Researcher: The target is a phospholipase from Actinomycetota, possibly just one domain of it, and the binder is a 64-residue minibinder.

Target sequence: MAFVHTFVVAAIFSATAPPPPPHAVAHTMMFRTALASFIATAQSSTRDQRLDWTTDGCSAPIVGSTGRTFDFTHACQRHDFGYRNFKALHGGKWWTSSLRHRIDRVFQSDMYAHCAARTRTARNVCRTWAKTFYRAVRTYAGP

Starting binder: MRIFTREEKEEVLAEIEKLIKAGEYLKAFRLALDSYANLDDESQPQFLAMMQDIVSRMEKQARQ

The predicted pose of the binder on its target:
């Protein structure tokens, strides 16, 4: 008589702890994660597949070694992530003006952190671009 | 990403101006933003000033 070995497989497949809900993962990625860590996760095969990681980019790639004053690509990626996920999850249950403002403030902070690494004049131009992008998102919802 | 020729830049500027005149401020801002990667250093201040004007128009519109 052959004993069924399915219980060994079932024990392996058993979710001993459920994964956090998607909105909790998104909240952590948006508000409790350093930008560099967010980007590393977004580029990883281990990123939470229930979330929208797409971005249509709101800054240019760096062109040339000396002529560019900013590259906000990573800040824009996280900002797109915040808007896209919190608008979509549970029919927009958490999408409030207060949450949008928090996401926009993280965007401003991420851009300013990039600018802080630049020298004097380049830093000021970088901040002017950052302020312009921030004003734009405050006026219109992102994607 | 390659830099625009003079002709390409002028075509983009003309389209942005057309959108501004039509009141299509978000589209104008988006086109200017998408063009950023293709600008030489001389053109960046021009586009920045234009984008600031577009944002001011968007802000004024939103207050109405």
């Amino acid at each position: 008589m052959a004993f069924v070995h399915t219980f060994v497989v079932a024990a392996i497949f058993s979710a001993t702890a459920p994964p956090p809900p998607p909105h909790a993962v998104a909240h952590t990625m948006m508000f409790r994660t350093a930008l560099a860590s967010f980007i590393a996760t977004a580029q990883s095969s281990t990123r939470d597949q229930r979330l929208d990681w797409t971005t249509d980019g709101c800054s240019a790639p760096i062109v040339g070694s000396t002529g560019r004053t900013f590259d906000f690509t990573h800040a824009c990626q996280r900002h797109d992530f915040g808007y896209r996920n919190f608008k979509a999850l549970h029919g927009g249950k958490w999408w409030t003006s207060s949450l949008r403002h928090r996401i926009d403030r993280v965007f401003q902070s991420d851009m300013y952190a990039h600018c802080a690494a630049r020298t004097r004049t380049a830093r000021n131009v970088c901040r002017t671009w950052a302020k312009t992008f921030y004003r734009a998102v405050r006026t219109y919802a992102g994607p | 990403m390659r830099i625009f020729t003079r002709e390409e830049k002028e075509e983009v500027l003309a389209e942005i101006e057309k959108l501004i005149k039509a009141g299509e401020y978000l589209k104008a801002f988006r086109l200017a933003l998408d063009s950023y990667a293709n600008l030489d250093d001389e053109s960046q201040p021009q586009f920045l000033a234009m984008m600031q004007d577009i944002v001011s128009r968007m802000e004024k519109q939103a207050r109405q």

Where is the site?

Modeller: It centres on a helical stretch of the target, including T128, W129, T132, F133, R135, A136 and T139, with Y140 just beyond and a loop around S59 and I62 alongside. The binder meets it mainly through helices 2 and 3. All structures and outcomes here are computed, not measured.

Researcher: What does D41N+S56N do to the starting binder?

Modeller: It is predicted to be deleterious. Binder loop residue D41 grazes target R68, while N41 makes no lasting contact. On helix 3, N56 keeps the serine's hydrogen bond to target R135. Losing a negative charge near an arginine may matter, but the mutations are not separated.

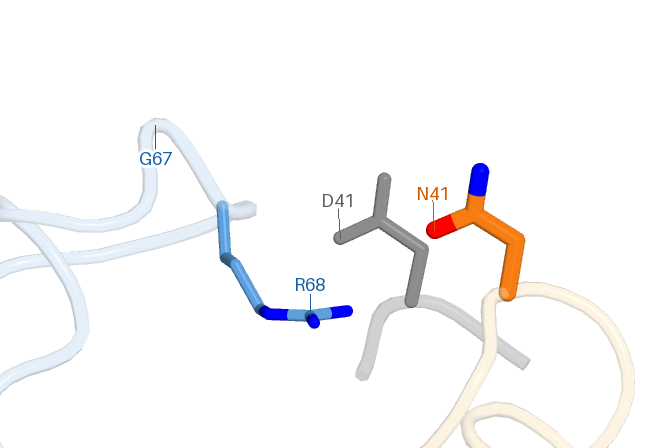
D41N near target G67 and R68, with the old side chain gray, the new one orange and target residues blue. These views use one predicted model apiece and draw its polar contacts as dashes; a bond that most other predictions lack is treated as absent in the text.

Researcher: How does F29D fare?

Modeller: The modelled interface deteriorates sharply. F29, on binder helix 2, lies against target T132, F133 and A136, and with aspartate the binder has no reliable placement. Burying a charge on this largely nonpolar patch is probably costly.

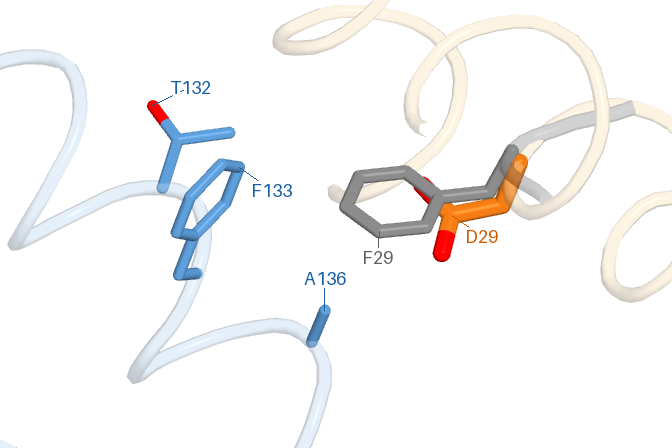
F29D overlaid on the earlier pose, with target T132, F133 and A136.

Researcher: What about Y36F+V55Y?

Modeller: Predicted affinity falls steeply. Y36 on binder helix 2 rests against target F70 and W129, and V55 on helix 3 against target R135 and A136. One loses a hydroxyl and the other gains a bulky ring. The resulting pose is uncertain, and either could be responsible.

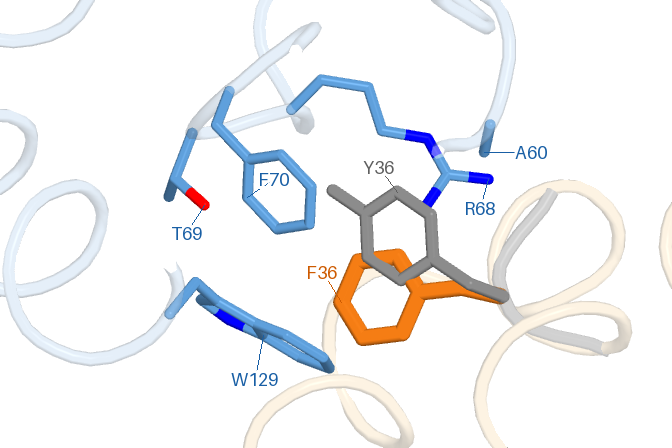
Y36F overlaid on the earlier pose, with target A60, R68, T69, F70 and W129.

Researcher: And L48Y+E59R?

Modeller: That design is far inferior by the score, with no trustworthy pose. On binder helix 3, L48 touches target T128 and W129, and E59 forms a salt bridge with target R135. Arginine would turn that attraction into repulsion, though the tyrosine may also contribute.

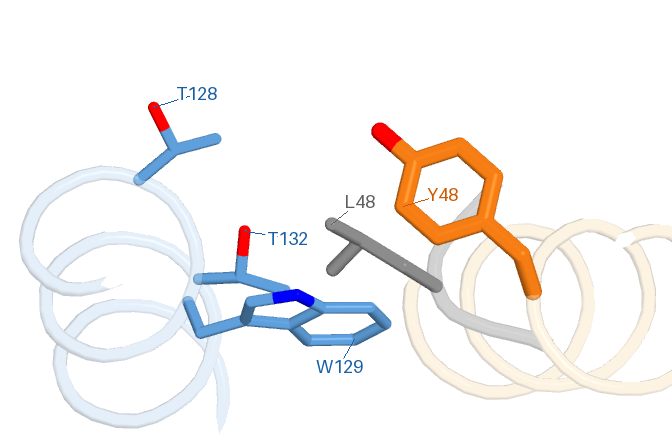
L48Y beside target T128, W129 and T132.

Researcher: What happens with F29I+M51I?

Modeller: It is predicted to be strongly deleterious, and the docking becomes uncertain. Binder F29 loses the ring that meets target F133, while M51 on helix 3 loses the flexible chain that meets target W129. Isoleucine is nonpolar too, so shape may be the problem at either position.

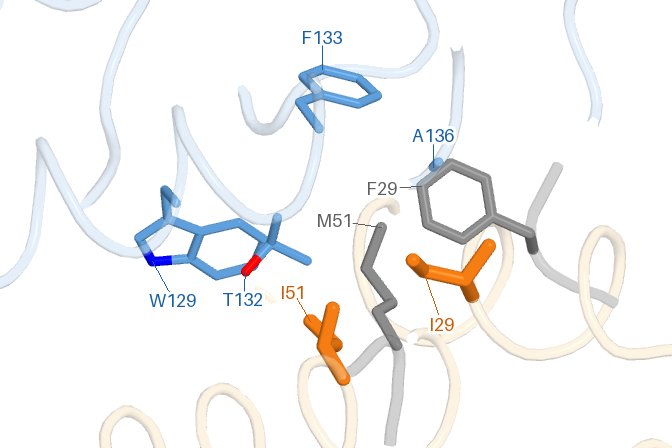
F29I+M51I with target W129, T132, F133 and A136.

Researcher: How about F29W+V55Q?

Modeller: The modelled interface deteriorates greatly, leaving no dependable pose. Binder F29 and V55 both touch target A136. A larger ring could crowd that spot, or a polar amide could suit it poorly.

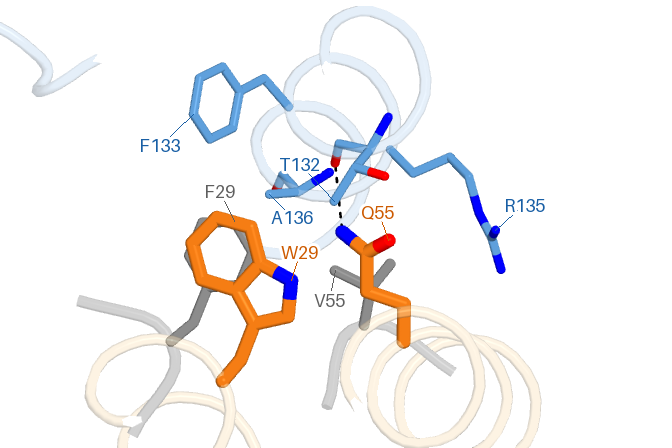
F29W+V55Q with target T132, F133, R135 and A136.

Researcher: What does L39Y+V55G give?

Modeller: A large fall in predicted affinity, and the binder cannot be placed with confidence. Its loop residue L39 only brushes target R68. Glycine removes the side chain that meets target R135 and A136 and tends to destabilize helices, making it the likelier, though unproven, cause.

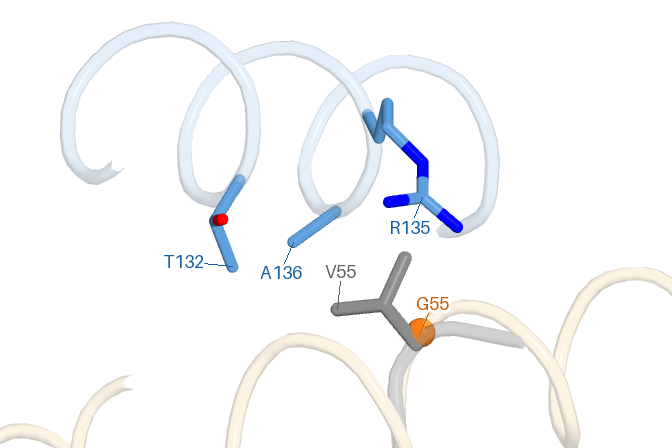
V55G overlaid on the earlier pose, with target T132, R135 and A136.

Researcher: What about E59N?

Modeller: It is predicted to be highly deleterious. Asparagine is shorter and uncharged, so it cannot keep binder E59's salt bridge to target R135, and no reliable pose emerges. Since this mutation stands alone, it suggests that the charge pair helps anchor the binder.

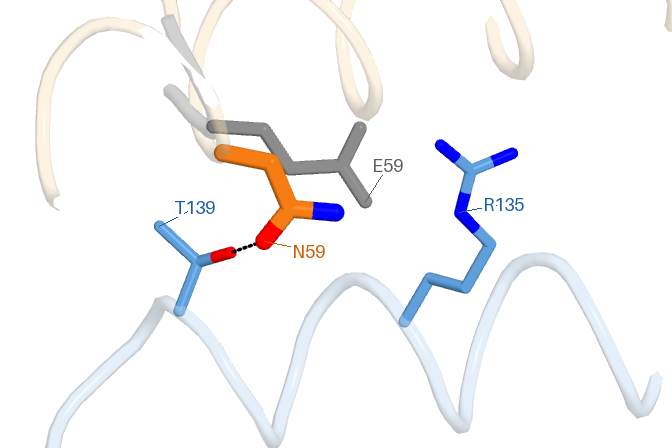
E59N beside target R135 and T139.

Researcher: And Y36W+Q52H?

Modeller: The design is much inferior by the score, and its placement is uncertain. Tryptophan adds bulk where binder Y36 meets target F70 and W129. Q52 on binder helix 3 only skims target T128, T132 and R135, so crowding at 36 is plausible, but histidine cannot be ruled out.

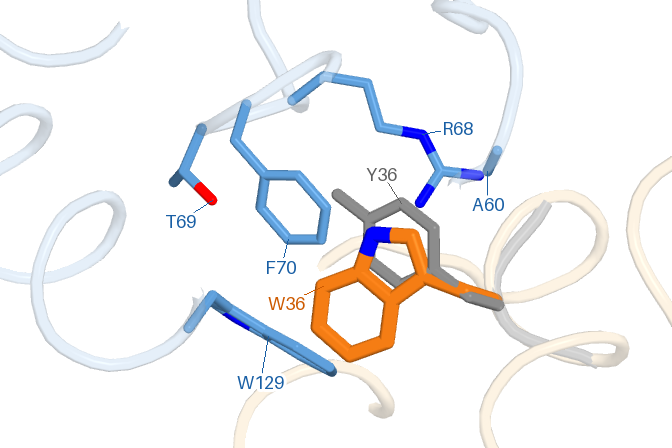
Y36W overlaid on the earlier pose, with target A60, R68, T69, F70 and W129.

Researcher: What happens with L48F+A62K?

Modeller: The modelled interface improves, and this becomes the running best. Binder F48 keeps leucine's contacts with target T128 and W129 and also reaches T132, as suits a broader nonpolar side chain. Near the end of helix 3, A62 hardly reaches target T139, whereas K62 lies against it and hydrogen-bonds to the backbone of target Y140. The lysine also sits near the like charge of target R100. This design cannot apportion the gain between the mutations.

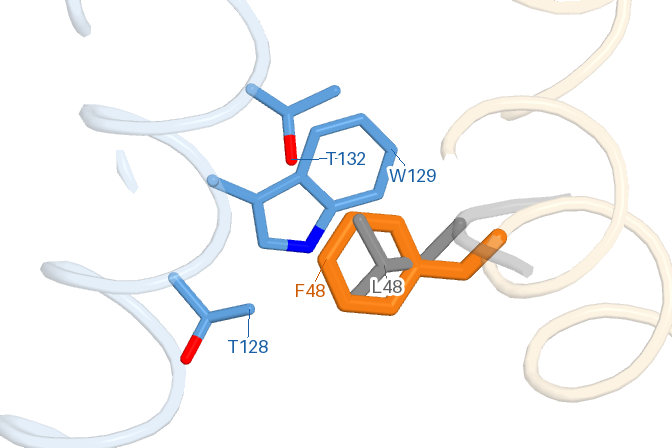
L48F beside target T128, W129 and T132.

Researcher: What does A37L+E59R do on that background?

Modeller: Predicted affinity drops sharply, with no credible pose. In the running best, A37 on binder helix 2 has no consistent target contact, while E59 touches target T139 and pairs with R135. Charge reversal fits the earlier losses at 59, though the added leucine could also interfere.

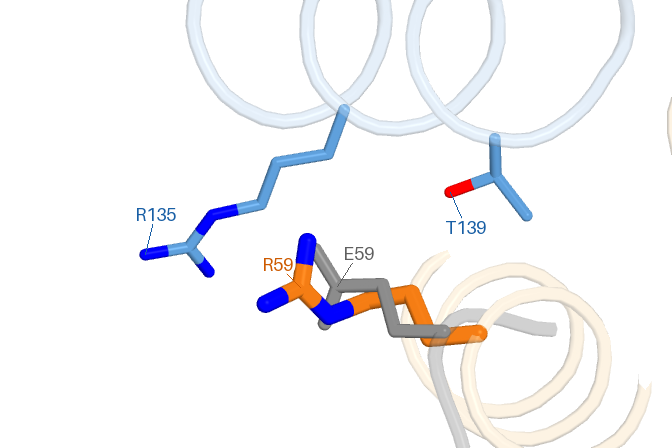
E59R beside target R135 and T139.

Researcher: How does F29H+V55S fare?

Modeller: It is predicted to be severely deleterious, and the pose is unresolved. Both mutations make the binder more polar around target F133 and A136, probably weakening the nonpolar contact that F29 and V55 supply.

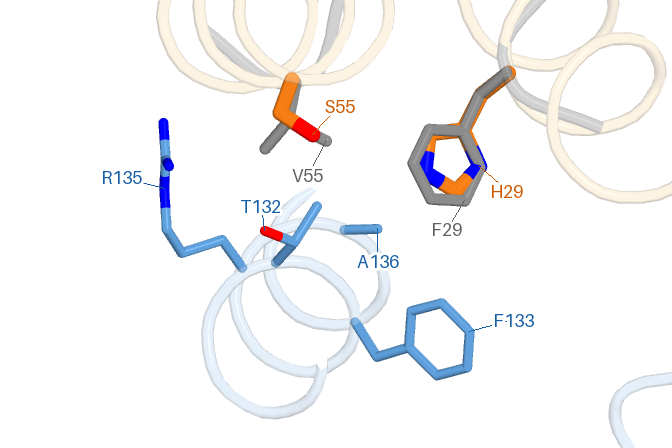
F29H+V55S overlaid on the earlier pose, with target T132, F133, R135 and A136.

Researcher: What about R30K+F48K?

Modeller: The modelled interface deteriorates markedly. R30 on binder helix 2 hydrogen-bonds to target S59 in the running best, but K30 finds no stable partner. K48 still meets target T128 and W129, yet misses T132 and brings a charge to a nonpolar contact. Binder M58 gains contact with target Y140, while K62 loses its bond to that residue's backbone. Either mutation could account for the decline.

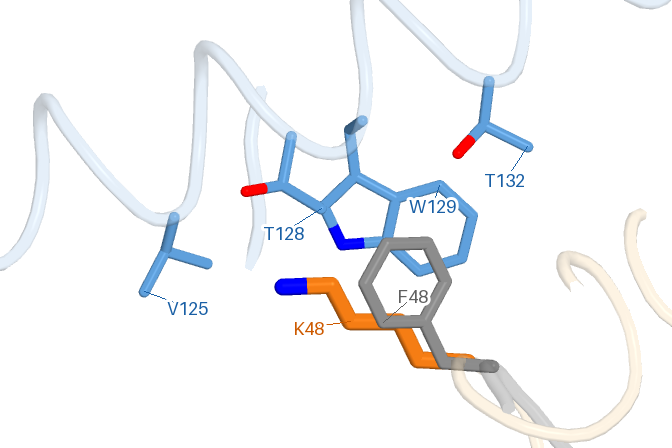
F48K beside target V125, T128, W129 and T132.

Researcher: And I54L?

Modeller: It is superior by the score and joins L48F+A62K in the running best. Neither side chain at this helix 3 position makes sustained target contact, but binder M58, one turn along, now reaches target A136. Leucine favors helices more than isoleucine does and may adjust the binder's own packing, although the contacts do not establish a cause.

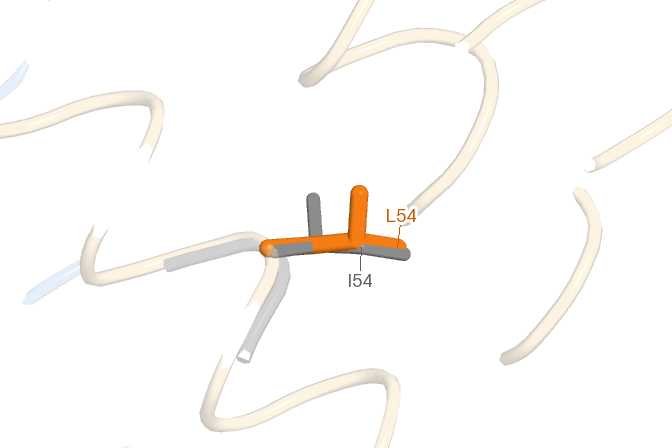
I54L, with no target residue close enough to be drawn.

Researcher: What does the reversion F48L do?

Modeller: Predicted affinity falls a long way. Leucine retains target T128 and W129 but gives up T132. Binder M58 also loses target A136, and K62 its bond to the target Y140 backbone. This isolates phenylalanine as valuable on this background, perhaps because it seats the whole of helix 3.

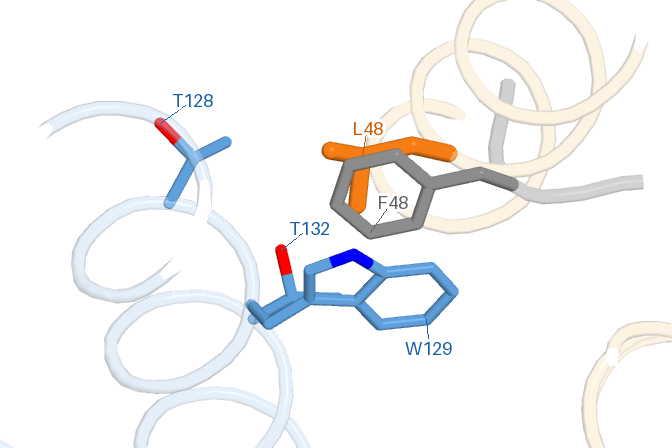
F48L beside target T128, W129 and T132.

Researcher: How about M58L?

Modeller: It is predicted to be neutral, so methionine stays. Binder L58 keeps target T139 but not A136, while R30 loses its bond to target S59 and E59 its contact with T139. In exchange, binder Y36 meets target P61, A37 meets I62, and Q44 hydrogen-bonds to the I62 backbone. Gains and losses appear to balance.

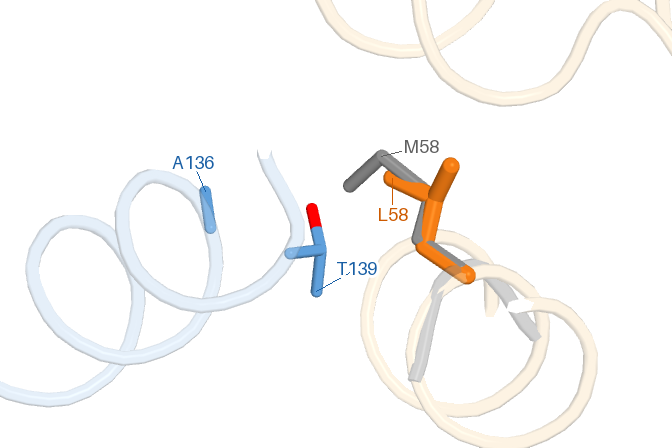
M58L beside target A136 and T139.

Researcher: What happens with L26N?

Modeller: The modelled interface deteriorates. On binder helix 2, asparagine still touches target Y140, but an amide probably suits that ring less well than leucine does. Binder Y36 picks up target P61, while the hydrogen bonds from binder R30 to target S59 and from binder K62 to the Y140 backbone disappear.

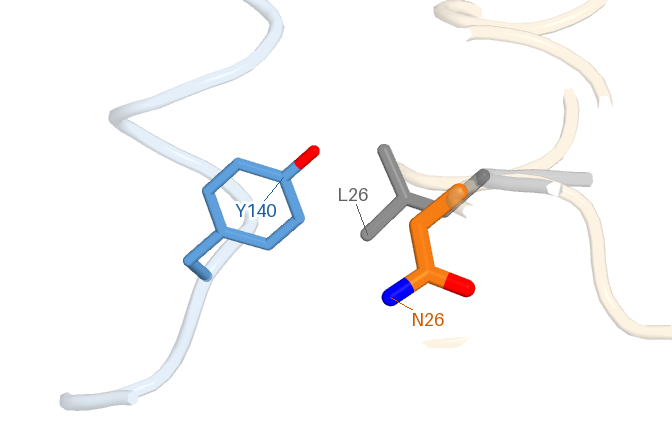
L26N beside target Y140.

Researcher: And L26N+M51L?

Modeller: That pair is also inferior by the score. Binder N26 and L51 still touch target Y140 and W129 respectively, but the bond from binder K62 to the Y140 backbone is lost. L26N is unfavorable alone, so this says little about the leucine.

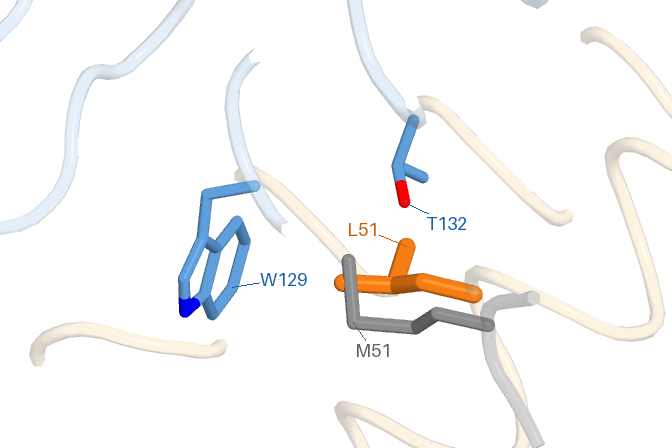
M51L beside target W129 and T132.

Researcher: What does M51L do by itself?

Modeller: It is predicted to be deleterious. Binder L51 keeps the contact with target W129, yet the distant bond from binder K62 to the target Y140 backbone is again absent. Unbranched methionine may fit the tryptophan better than leucine or isoleucine, though the local contacts do not show why.

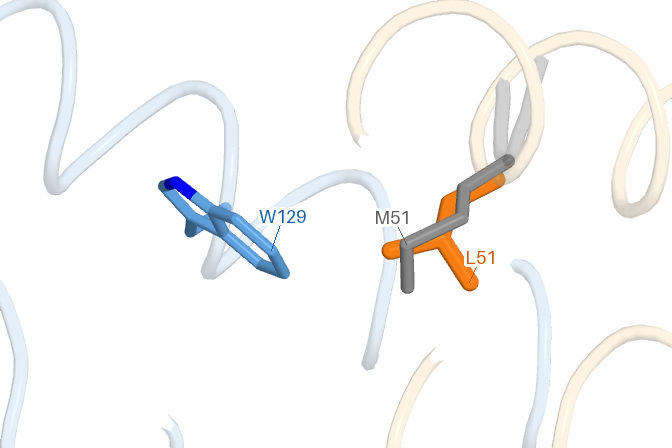
M51L beside target W129.

Researcher: Which design is best overall?

Modeller: The one carrying L48F+I54L+A62K. It is far superior to the start by the score, and its interface is predicted with confidence.

Final binder: MRIFTREEKEEVLAEIEKLIKAGEYLKAFRLALDSYANLDDESQPQFFAMMQDLVSRMEKQKRQ

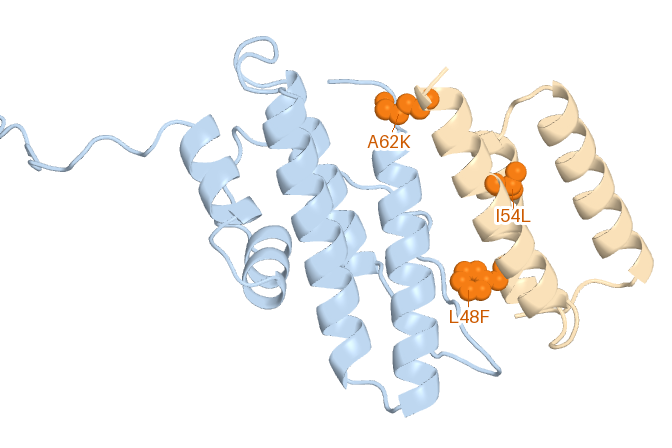
The whole final complex, with the target pale blue, the binder pale orange and side chains that differ from the start as orange spheres.

Researcher: So what does this target want from a binder?

Modeller: The predictions favor a well-fitted nonpolar face with polar anchors at its edge. On the binder, that means phenylalanine at 29 against target T132, F133 and A136, phenylalanine at 48 across target T128, W129 and T132, methionine at 51 on target W129, and leucine at 26 on target Y140. Glutamate at 59 pairs with target R135. Leucine is favored at 54, apparently indirectly, and 58 accepts methionine or leucine.

Binder L33, Y36 and V55 extend the nonpolar face, while R30, S56 and K62 supply hydrogen bonds to target S59, R135 and the Y140 backbone, though none of their contributions is isolated. The predictions argue against a negative charge at binder position 29, a polar residue at 26, a smaller or branched replacement at 48 or 51, and removing or reversing the charge at 59.